Mutating an antibody Fv against a Bacillus DUF1036 protein

The target was a DUF1036 domain-containing protein from Bacillus: MAVFFLNNSGLHVKVAFGHPDDNCGMNGWRVLGWRFVPRFTRVQLWEHSAKNRGFVYYAEVPNTNTNWGGTDTSNYIPSSDFNRCWSETPGPDDRRVGFKFLTSREDDFEIKIE

The starting Fv, numbered sequentially along each chain, was: VH: DVQLQESGPSLVKPSQTLSLTCSVTGDSVTSGYWSWIRKFPGNRLEYMGYVSFIGDTKYNPSLKSRISITRDTSKNQYYLDLNSVTTEDTATYYCANLGREYWGQGTLVTVSA VL: DIVLTQSPATLSVTPGNSVSLSCRASQSVNDRLHWYQQKSHESPRLLIKAAELLESGIPSRFSGSGSGTDFTLSINSVETEDFGMYFCQQSQSFPATFGGGTKLEIK

Structure prediction before any mutation:
Amino acid sequence: MAVFFLNNSGLHVKVAFGHPDDNCGMNGWRVLGWRFVPRFTRVQLWEHSAKNRGFVYYAEVPNTNTNWGGTDTSNYIPSSDFNRCWSETPGPDDRRVGFKFLTSREDDFEIKIE
Amino acid sequence: DVQLQESGPSLVKPSQTLSLTCSVTGDSVTSGYWSWIRKFPGNRLEYMGYVSFIGDTKYNPSLKSRISITRDTSKNQYYLDLNSVTTEDTATYYCANLGREYWGQGTLVTVSA
Amino acid sequence: DIVLTQSPATLSVTPGNSVSLSCRASQSVNDRLHWYQQKSHESPRLLIKAAELLESGIPSRFSGSGSGTDFTLSINSVETEDFGMYFCQQSQSFPATFGGGTKLEIK
């Protein structure tokens, strides 16, 4: 039972990932990054069941304008590694990025970029 | 700057539906948790519910199935519908984003025959 | 629901004196307890978040302490602008709940 990220793009990327987390109080979502994912590599992002849950992601090629995300939601996130609740106040140097929202019906879930 | 502004009727008759709009400028309703909170005469505050950054809703059980919160991302607005109101629903209604600490100025809604 | 009990209901103080306001939760809210000030005809204003973190732009005479179930808001050397209602609010468990408030008034 896990959420995986498959980087099938041919480019090295770093990933910001969001998932449900009851430890974040009544508005229970967590966002963390940056997970480096080499080209053509599959990694585990989250070691829990994905069944009937939603997730968000944003991925980019470091130091370029190439990215994978969307307009489903947005948040401010730092350029350095982070792990915090979605609703936390952004830092002064955080930048706004757009996330794509996905849902899973199964215990295992794979996010794929190409 | 972020601003939240409530709009809607100030007077509603018993058994009707109370409908309010929150207009948001300076931030997106697709980012964070967007709530309705009301303050009764006598200074009691009640959290009514939210619509989340992904469109999920959660409602205070005290309102049973009378409440609906929706959003329109193209207008950057979110809405409160409260069905079957009584005089006990007379309150000042606030739209708010508690995680970002934004509050509207509040709008008084009186339920009276 | 988590019940927040504030005491005292009314606190009369001469400007310049220090006061403490109490908020007790019916079950643990960890540090997810926040303090608001509300003056007549205004929206609530956040003072302290996460029990002890002073919100940007709030005077340093305000401070918060506590965790779990017992929380305190302290105002060192009350100023005339501080009079009004004070509410605690928890965000640990849905629905969010507010305390009944403490009215801070001039003695």
């Amino acid at each position: 039972m896990a959420v995986f990220f498959l980087n099938n793009s041919g480019l090295h990327v770093k990933v910001a990932f969001g998932h449900p987390d009851d430890n974040c109080g009544m508005n229970g979502w967590r966002v963390l990054g940056w997970r480096f994912v080499p080209r053509f590599t599959r990694v585990q992002l989250w070691e829990h069941s994905a069944k009937n849950r939603g997730f968000v992601y944003y991925a980019e090629v470091p130091n370029t304008n190439t990215n994978w995300g969307g307009t489903d939601t947005s948040n401010y996130i730092p350029s350095s590694d982070f792990n915090r609740c979605w609703s936390e106040t952004p830092g002064p140097d955080d930048r706004r990025v757009g996330f794509k929202f996905l849902t899973s019906r199964e215990d295992d879930f794979e996010i794929k970029i190409e | 700057d972020v601003q939240l502004q409530e709009s809607g009727p100030s007077l509603v008759k018993p058994s009707q539906t109370l409908s309010l709009t929150c207009s948001v400028t300076g931030d997106s309703v697709t980012s964070g948790y967007w709530s309705w909170i009301r303050k009764f005469p006598g200074n009691r505050l009640e959290y009514m519910g939210y619509v989340s950054f992904i469109g999920d809703t959660k409602y205070n059980p005290s309102l049973k199935s009378r409440i609906s919160i929706t959003r329109d991302t193209s207008k950057n607005q979110y809405y409160l519908d409260l069905n079957s109101v009584t005089t006990e629903d007379t309150a000042t209604y606030y739209c708010a984003n508690l995680g970002r600490e934004y509050w509207g100025q509040g709008t008084l809604v009186t339920v009276s025959a | 629901d988590i019940v927040l009990t504030q005491s005292p209901a009314t606190l009369s103080v001469t400007p310049g004196n220090s006061v403490s306001l109490s908020c007790r939760a019916s079950q643990s809210v960890n540090d997810r307890l926040h303090w608001y000030q509300q003056k007549s005809h205004e929206s609530p204003r956040l003072l302290i978040k996460a029990a002890e973190l002073l919100e940007s732009g709030i005077p340093s005479r305000f401070s918060g302490s506590g965790s779990g179930t017992d929380f305190t808001l302290s105002i060192n050397s009350v100023e005339t602008e501080d009079f009004g209602m004070y509410f605690c609010q928890q965000s640990q468990s849905f629905p969010a709940t507010f305390g009944g408030g403490t009215k801070l008034e001039i003695k």

All structures and effects on binding here are a prediction model's presumably reasonable guesses, and none was measured.

The first design changed S to N at position H:31, in CDR-H1, and predicted affinity fell. (H: and L: mark the antibody's heavy and light chains, and target residues have no prefix.) The serine had hydrogen-bonded to the backbone of S74, in a target strand. With asparagine, the model could not place the antibody reliably, which left the cause unclear.

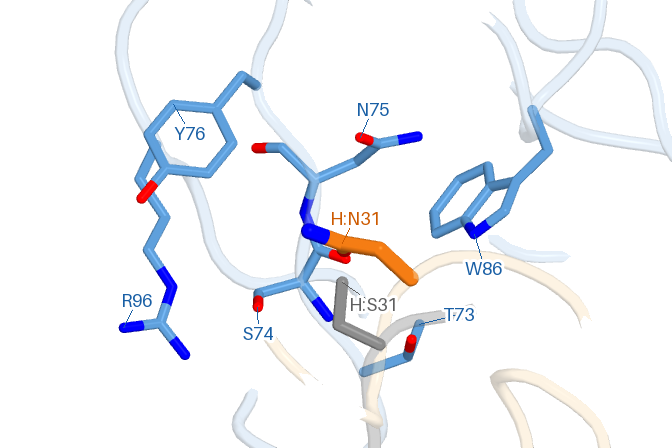
The S to N mutation at H:31, with the old side chain gray, the new one orange, and target residues including T73, S74 and R96 blue. In every panel, a dashed line is a polar contact in that particular model; a bond that most other predictions lack is treated as absent in the text.

Again from the starting Fv, S to V at position H:31 was predicted to be harmful. Valine is branched and has no hydroxyl to offer the S74 backbone. That may have mattered, but the modelled complex was too uncertain to show it.

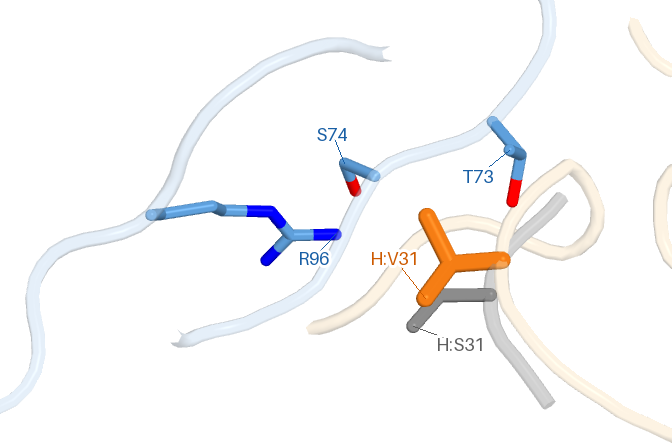
The S to V mutation at H:31, laid onto the starting pose beside T73, S74 and R96.

S to G at position H:31 made the antibody less likely to bind, by the model. Glycine leaves no side chain to reach S74 and tends to loosen a loop. No dependable pose emerged to test either explanation, and the serine stayed.

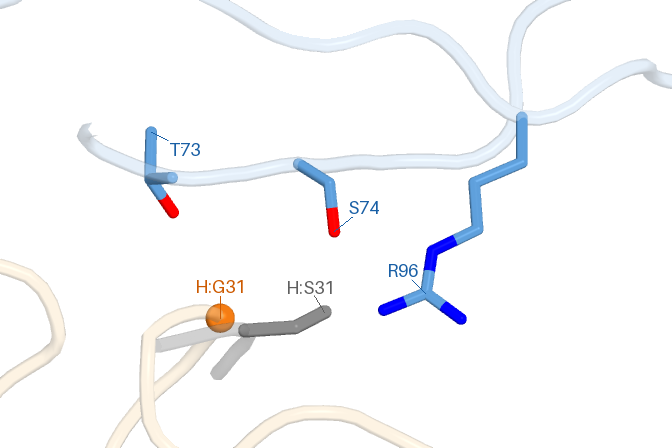
The S to G mutation at H:31, with T73, S74 and R96.

In CDR-H3, R to N at position H:100 brought a predicted loss. The arginine had hydrogen-bonded to N75 and rested against P90. Asparagine was perhaps too short to do the same, though its own contacts could not be established.

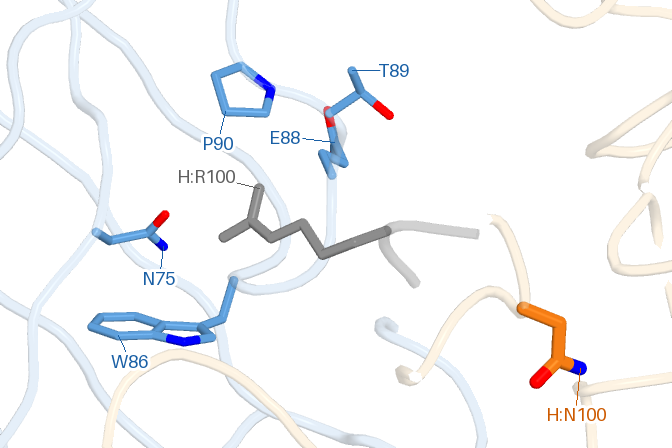
The R to N mutation at H:100, superimposed on the starting pose near N75, E88 and P90.

The next design put F to Y at position H:53, in CDR-H2, and predicted affinity dropped. The phenylalanine had nestled among W29, T73 and W86. An added hydroxyl could be costly to bury in such aromatic surroundings, but the model gave no trustworthy arrangement to check. The starting Fv remained the current lead.

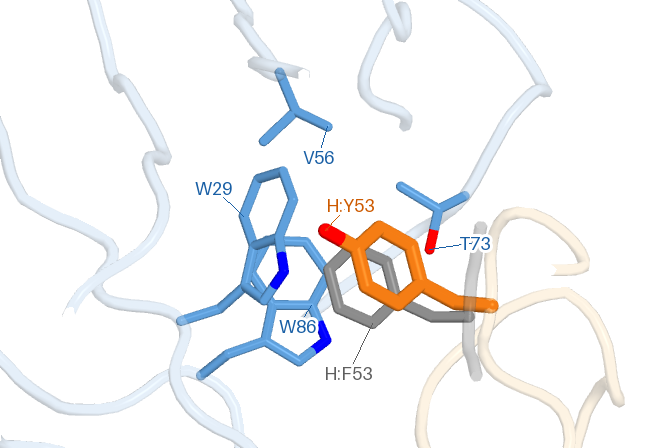
The F to Y mutation at H:53, laid onto the starting pose among W29, V56, T73 and W86.

Two mutations then came together, E to S at position L:52 in CDR-L2 and A to G at position L:96 in CDR-L3, and gave a predicted gain. Neither residue at L:52 touched the target consistently. L:A96 had lain against M26, in a target loop, whereas the glycine only grazed it. These contacts did not explain the gain, and neither mutation could be credited alone. Both were carried forward in the current lead.

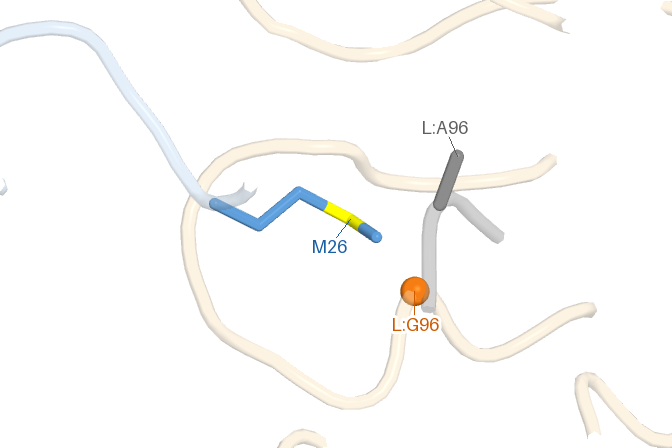
The A to G mutation at L:96, beside M26.

On that background, I to L at position H:54, in CDR-H2, was predicted to be very harmful. The isoleucine had sat against W29 and F101, both on target strands, and the leucine variant found no convincing pose. Since the two side chains share their size and hydrophobic character, the position of the branch probably mattered for the fit against those rings.

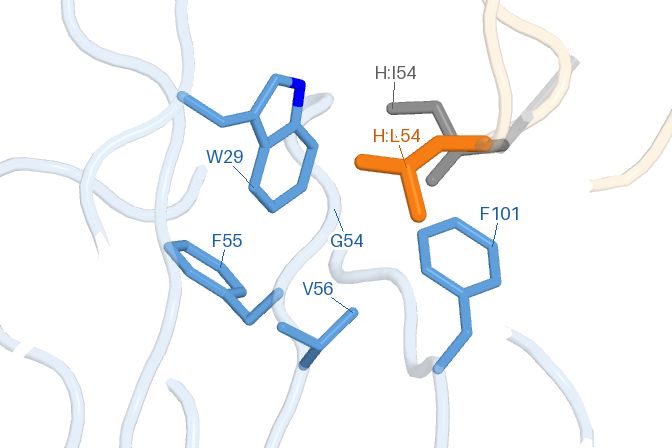
The I to L mutation at H:54, overlaid on the current lead's pose near W29, V56 and F101.

With Y to F at position H:33, in CDR-H1, predicted affinity rose. The tyrosine had hydrogen-bonded to the N27 backbone in the starting complex, but in the current lead it merely leaned on N27, and phenylalanine kept that contact. The ring was apparently the useful part, although the unchanged contact left the gain itself unexplained. H:F33 joined the current lead.

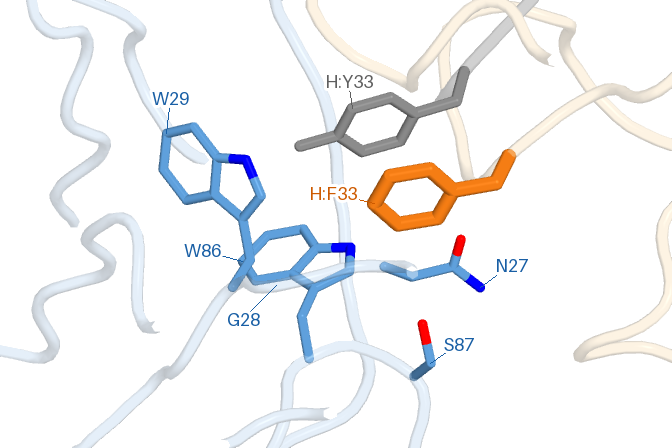
The Y to F mutation at H:33, with N27, W29 and W86.

Changing R to N at position L:32, in CDR-L1, caused a large predicted loss. The arginine had lain along G25, in the loop that carries M26. A short polar side chain might cover that stretch of backbone poorly, but the variant's placement was too doubtful to say. The arginine was retained.

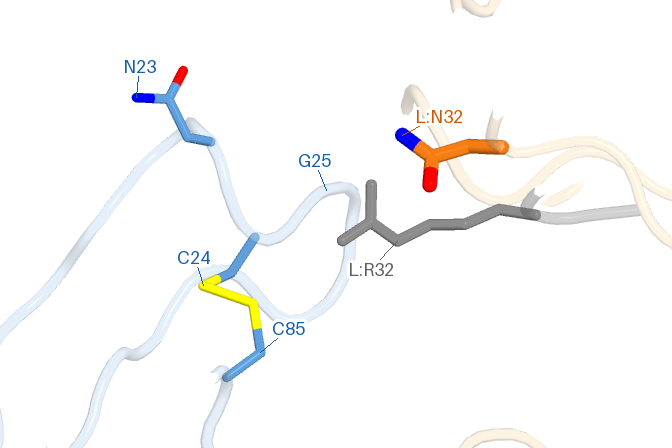
The R to N mutation at L:32, near N23, C24 and G25.

S to N at position H:31 was then tried on the current lead, which carried L:S52, L:G96 and H:F33, and was predicted to be helpful. Here the serine had only brushed T73 and S74. Asparagine settled against S74 and hydrogen-bonded to both its backbone and its side chain, while the framework residue L:K49 regained a hydrogen bond to T89. The longer amide plausibly spanned a gap that serine no longer closed. The same mutation had been a predicted loss in the starting Fv, so its value depended on the rest of the antibody. This time it was kept.

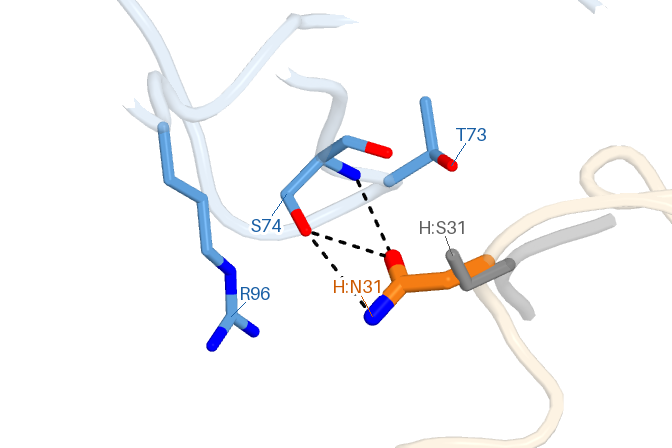
The S to N mutation at H:31, alongside T73, S74 and R96.

Going on from N to Y at position H:31 lowered predicted affinity. Tyrosine gave up the hydrogen bonds to S74 and lay against N75, Y76 and R96 instead, while H:R100 picked up contact with P90. The new packing seemingly did not repay the lost polar fit, and H:N31 stayed.

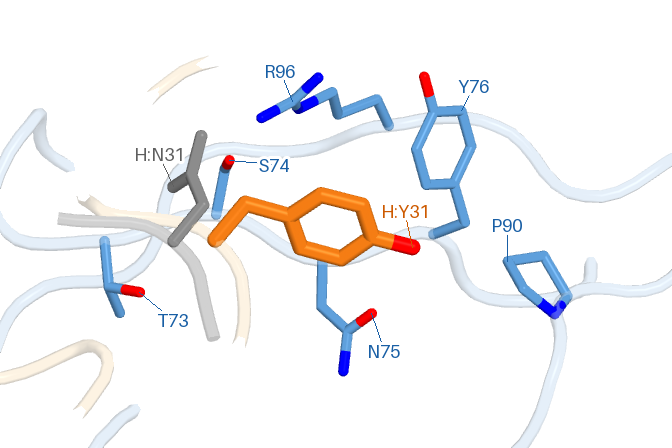
The N to Y mutation at H:31, with S74, N75, Y76 and R96.

N to K at position L:30, in CDR-L1, was predicted to be harmless but no help. Neither side chain made lasting contact with the target, so the added charge presumably had little to act on. The mutation was not carried forward.

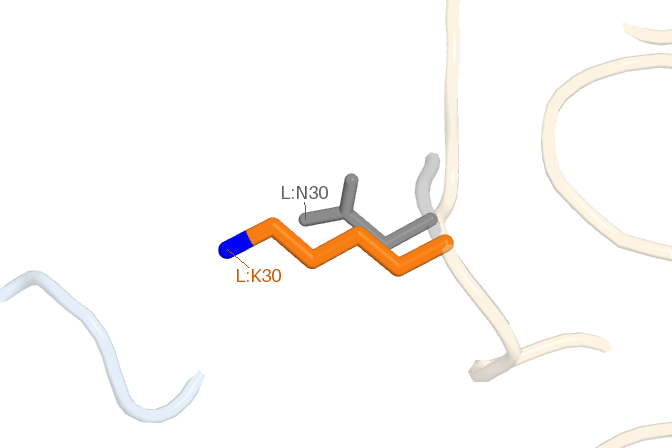
The N to K mutation at L:30, with no target residue close enough to be drawn.

After F to W at position H:33, predicted affinity was about the same. The larger indole kept the contact with N27 and also reached W29 and W86, but H:F53 lost its contact with W86 and H:I54 came away from W29. It looked like an exchange among neighbours competing for the same tryptophans. The current lead kept its phenylalanine.

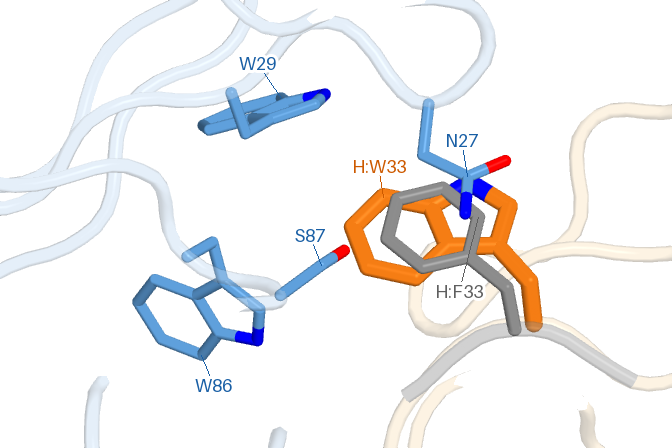
The F to W mutation at H:33, among N27, W29, W86 and S87.

A design combining R to F at position L:32 with Q to K at position L:92, in CDR-L3, was less likely to bind, by the model. Phenylalanine still covered C24 and G25, but could not make the hydrogen bond to the N23 backbone that arginine made in the current lead. The lysine preserved the main-chain hydrogen bond between L:92 and M26. Elsewhere, H:R100 gained a hydrogen bond to the E88 backbone and H:I54 lost touch with W29. Losing the arginine was a plausible cause, consistent with the earlier asparagine variant, but the two mutations were not separated. Neither was kept.

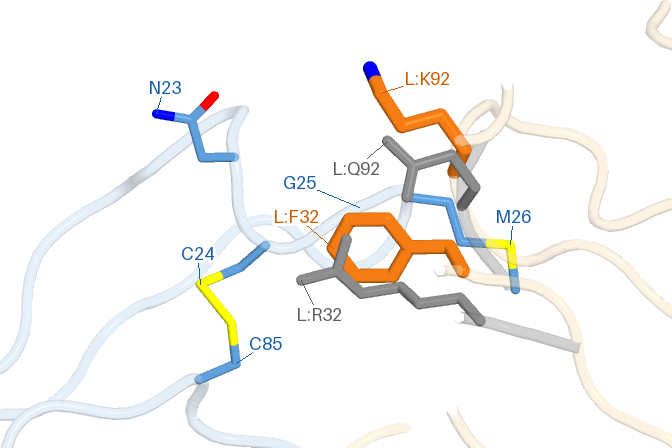
The R to F mutation at L:32 and the Q to K mutation at L:92, with N23, C24, G25 and M26.

When E to G at position H:101, in CDR-H3, was paired with Q to K at position L:92, predicted affinity fell sharply. The glutamate had made no regular contact with the target, and L:Q92 had bonded to M26 through its backbone alone, so the old contacts offered no clear explanation. The variant had no reliable pose. Glycine may have unsettled CDR-H3, but the lysine could also have contributed.

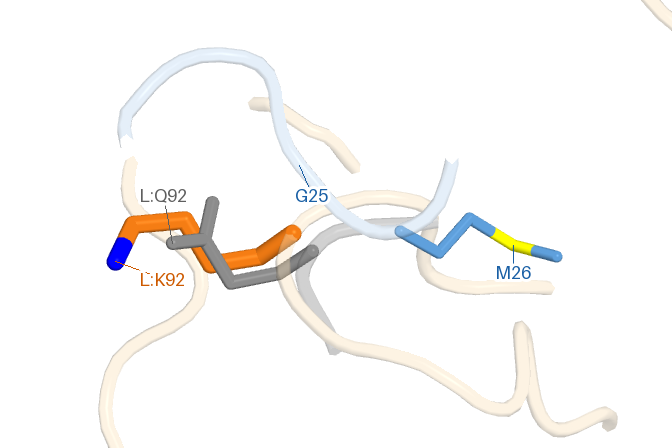
The Q to K mutation at L:92, laid onto the current lead's pose beside G25 and M26.

The best design was therefore the one carrying H:N31, H:F33, L:S52 and L:G96. It represented a large predicted gain over the start, with an interface modelled at moderate confidence. Its sequence was: VH: DVQLQESGPSLVKPSQTLSLTCSVTGDSVTNGFWSWIRKFPGNRLEYMGYVSFIGDTKYNPSLKSRISITRDTSKNQYYLDLNSVTTEDTATYYCANLGREYWGQGTLVTVSA VL: DIVLTQSPATLSVTPGNSVSLSCRASQSVNDRLHWYQQKSHESPRLLIKAASLLESGIPSRFSGSGSGTDFTLSINSVETEDFGMYFCQQSQSFPGTFGGGTKLEIK

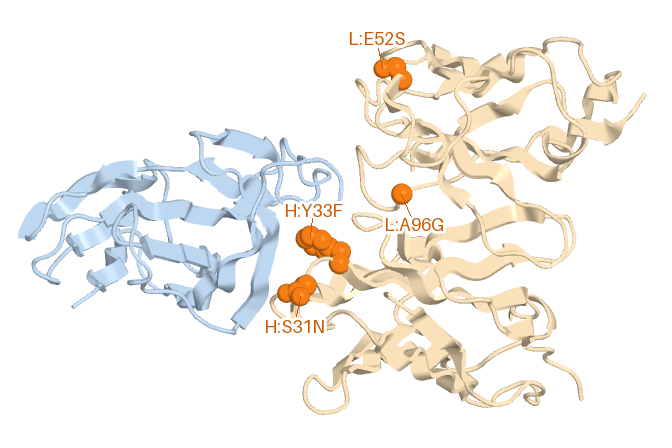
The whole final complex, with the target pale blue, the antibody pale orange, and the side chains that differ from the start as orange spheres.

Overall, the predictions favored a binder that held the target loop from N23 to N27 together with the neighbouring strands. M26 was enclosed by H:Y47, L:S91 and L:F94, and its backbone was hydrogen-bonded to those of L:S91 and L:Q92. Beside it, arginine was preferred at L:32, where it covered C24 and G25 and bonded to N23. Against N27, phenylalanine at H:33 was enough, and tryptophan did about as well. The aromatic patch of W29, W86 and F101 suited phenylalanine at H:53 and isoleucine at H:54. Polar contacts completed the site: H:T30 with T73, L:K49 with T89, and asparagine at H:31 with S74, the last favored only once the other retained mutations were present.

The predictions argued against even conservative swaps at H:53 and H:54, against valine, glycine or tyrosine at H:31, and against shortening the arginines at L:32 or H:100 to asparagine. Phenylalanine at L:32, lysine at L:92 and glycine at H:101 remained suspect, though each was seen only in a pair.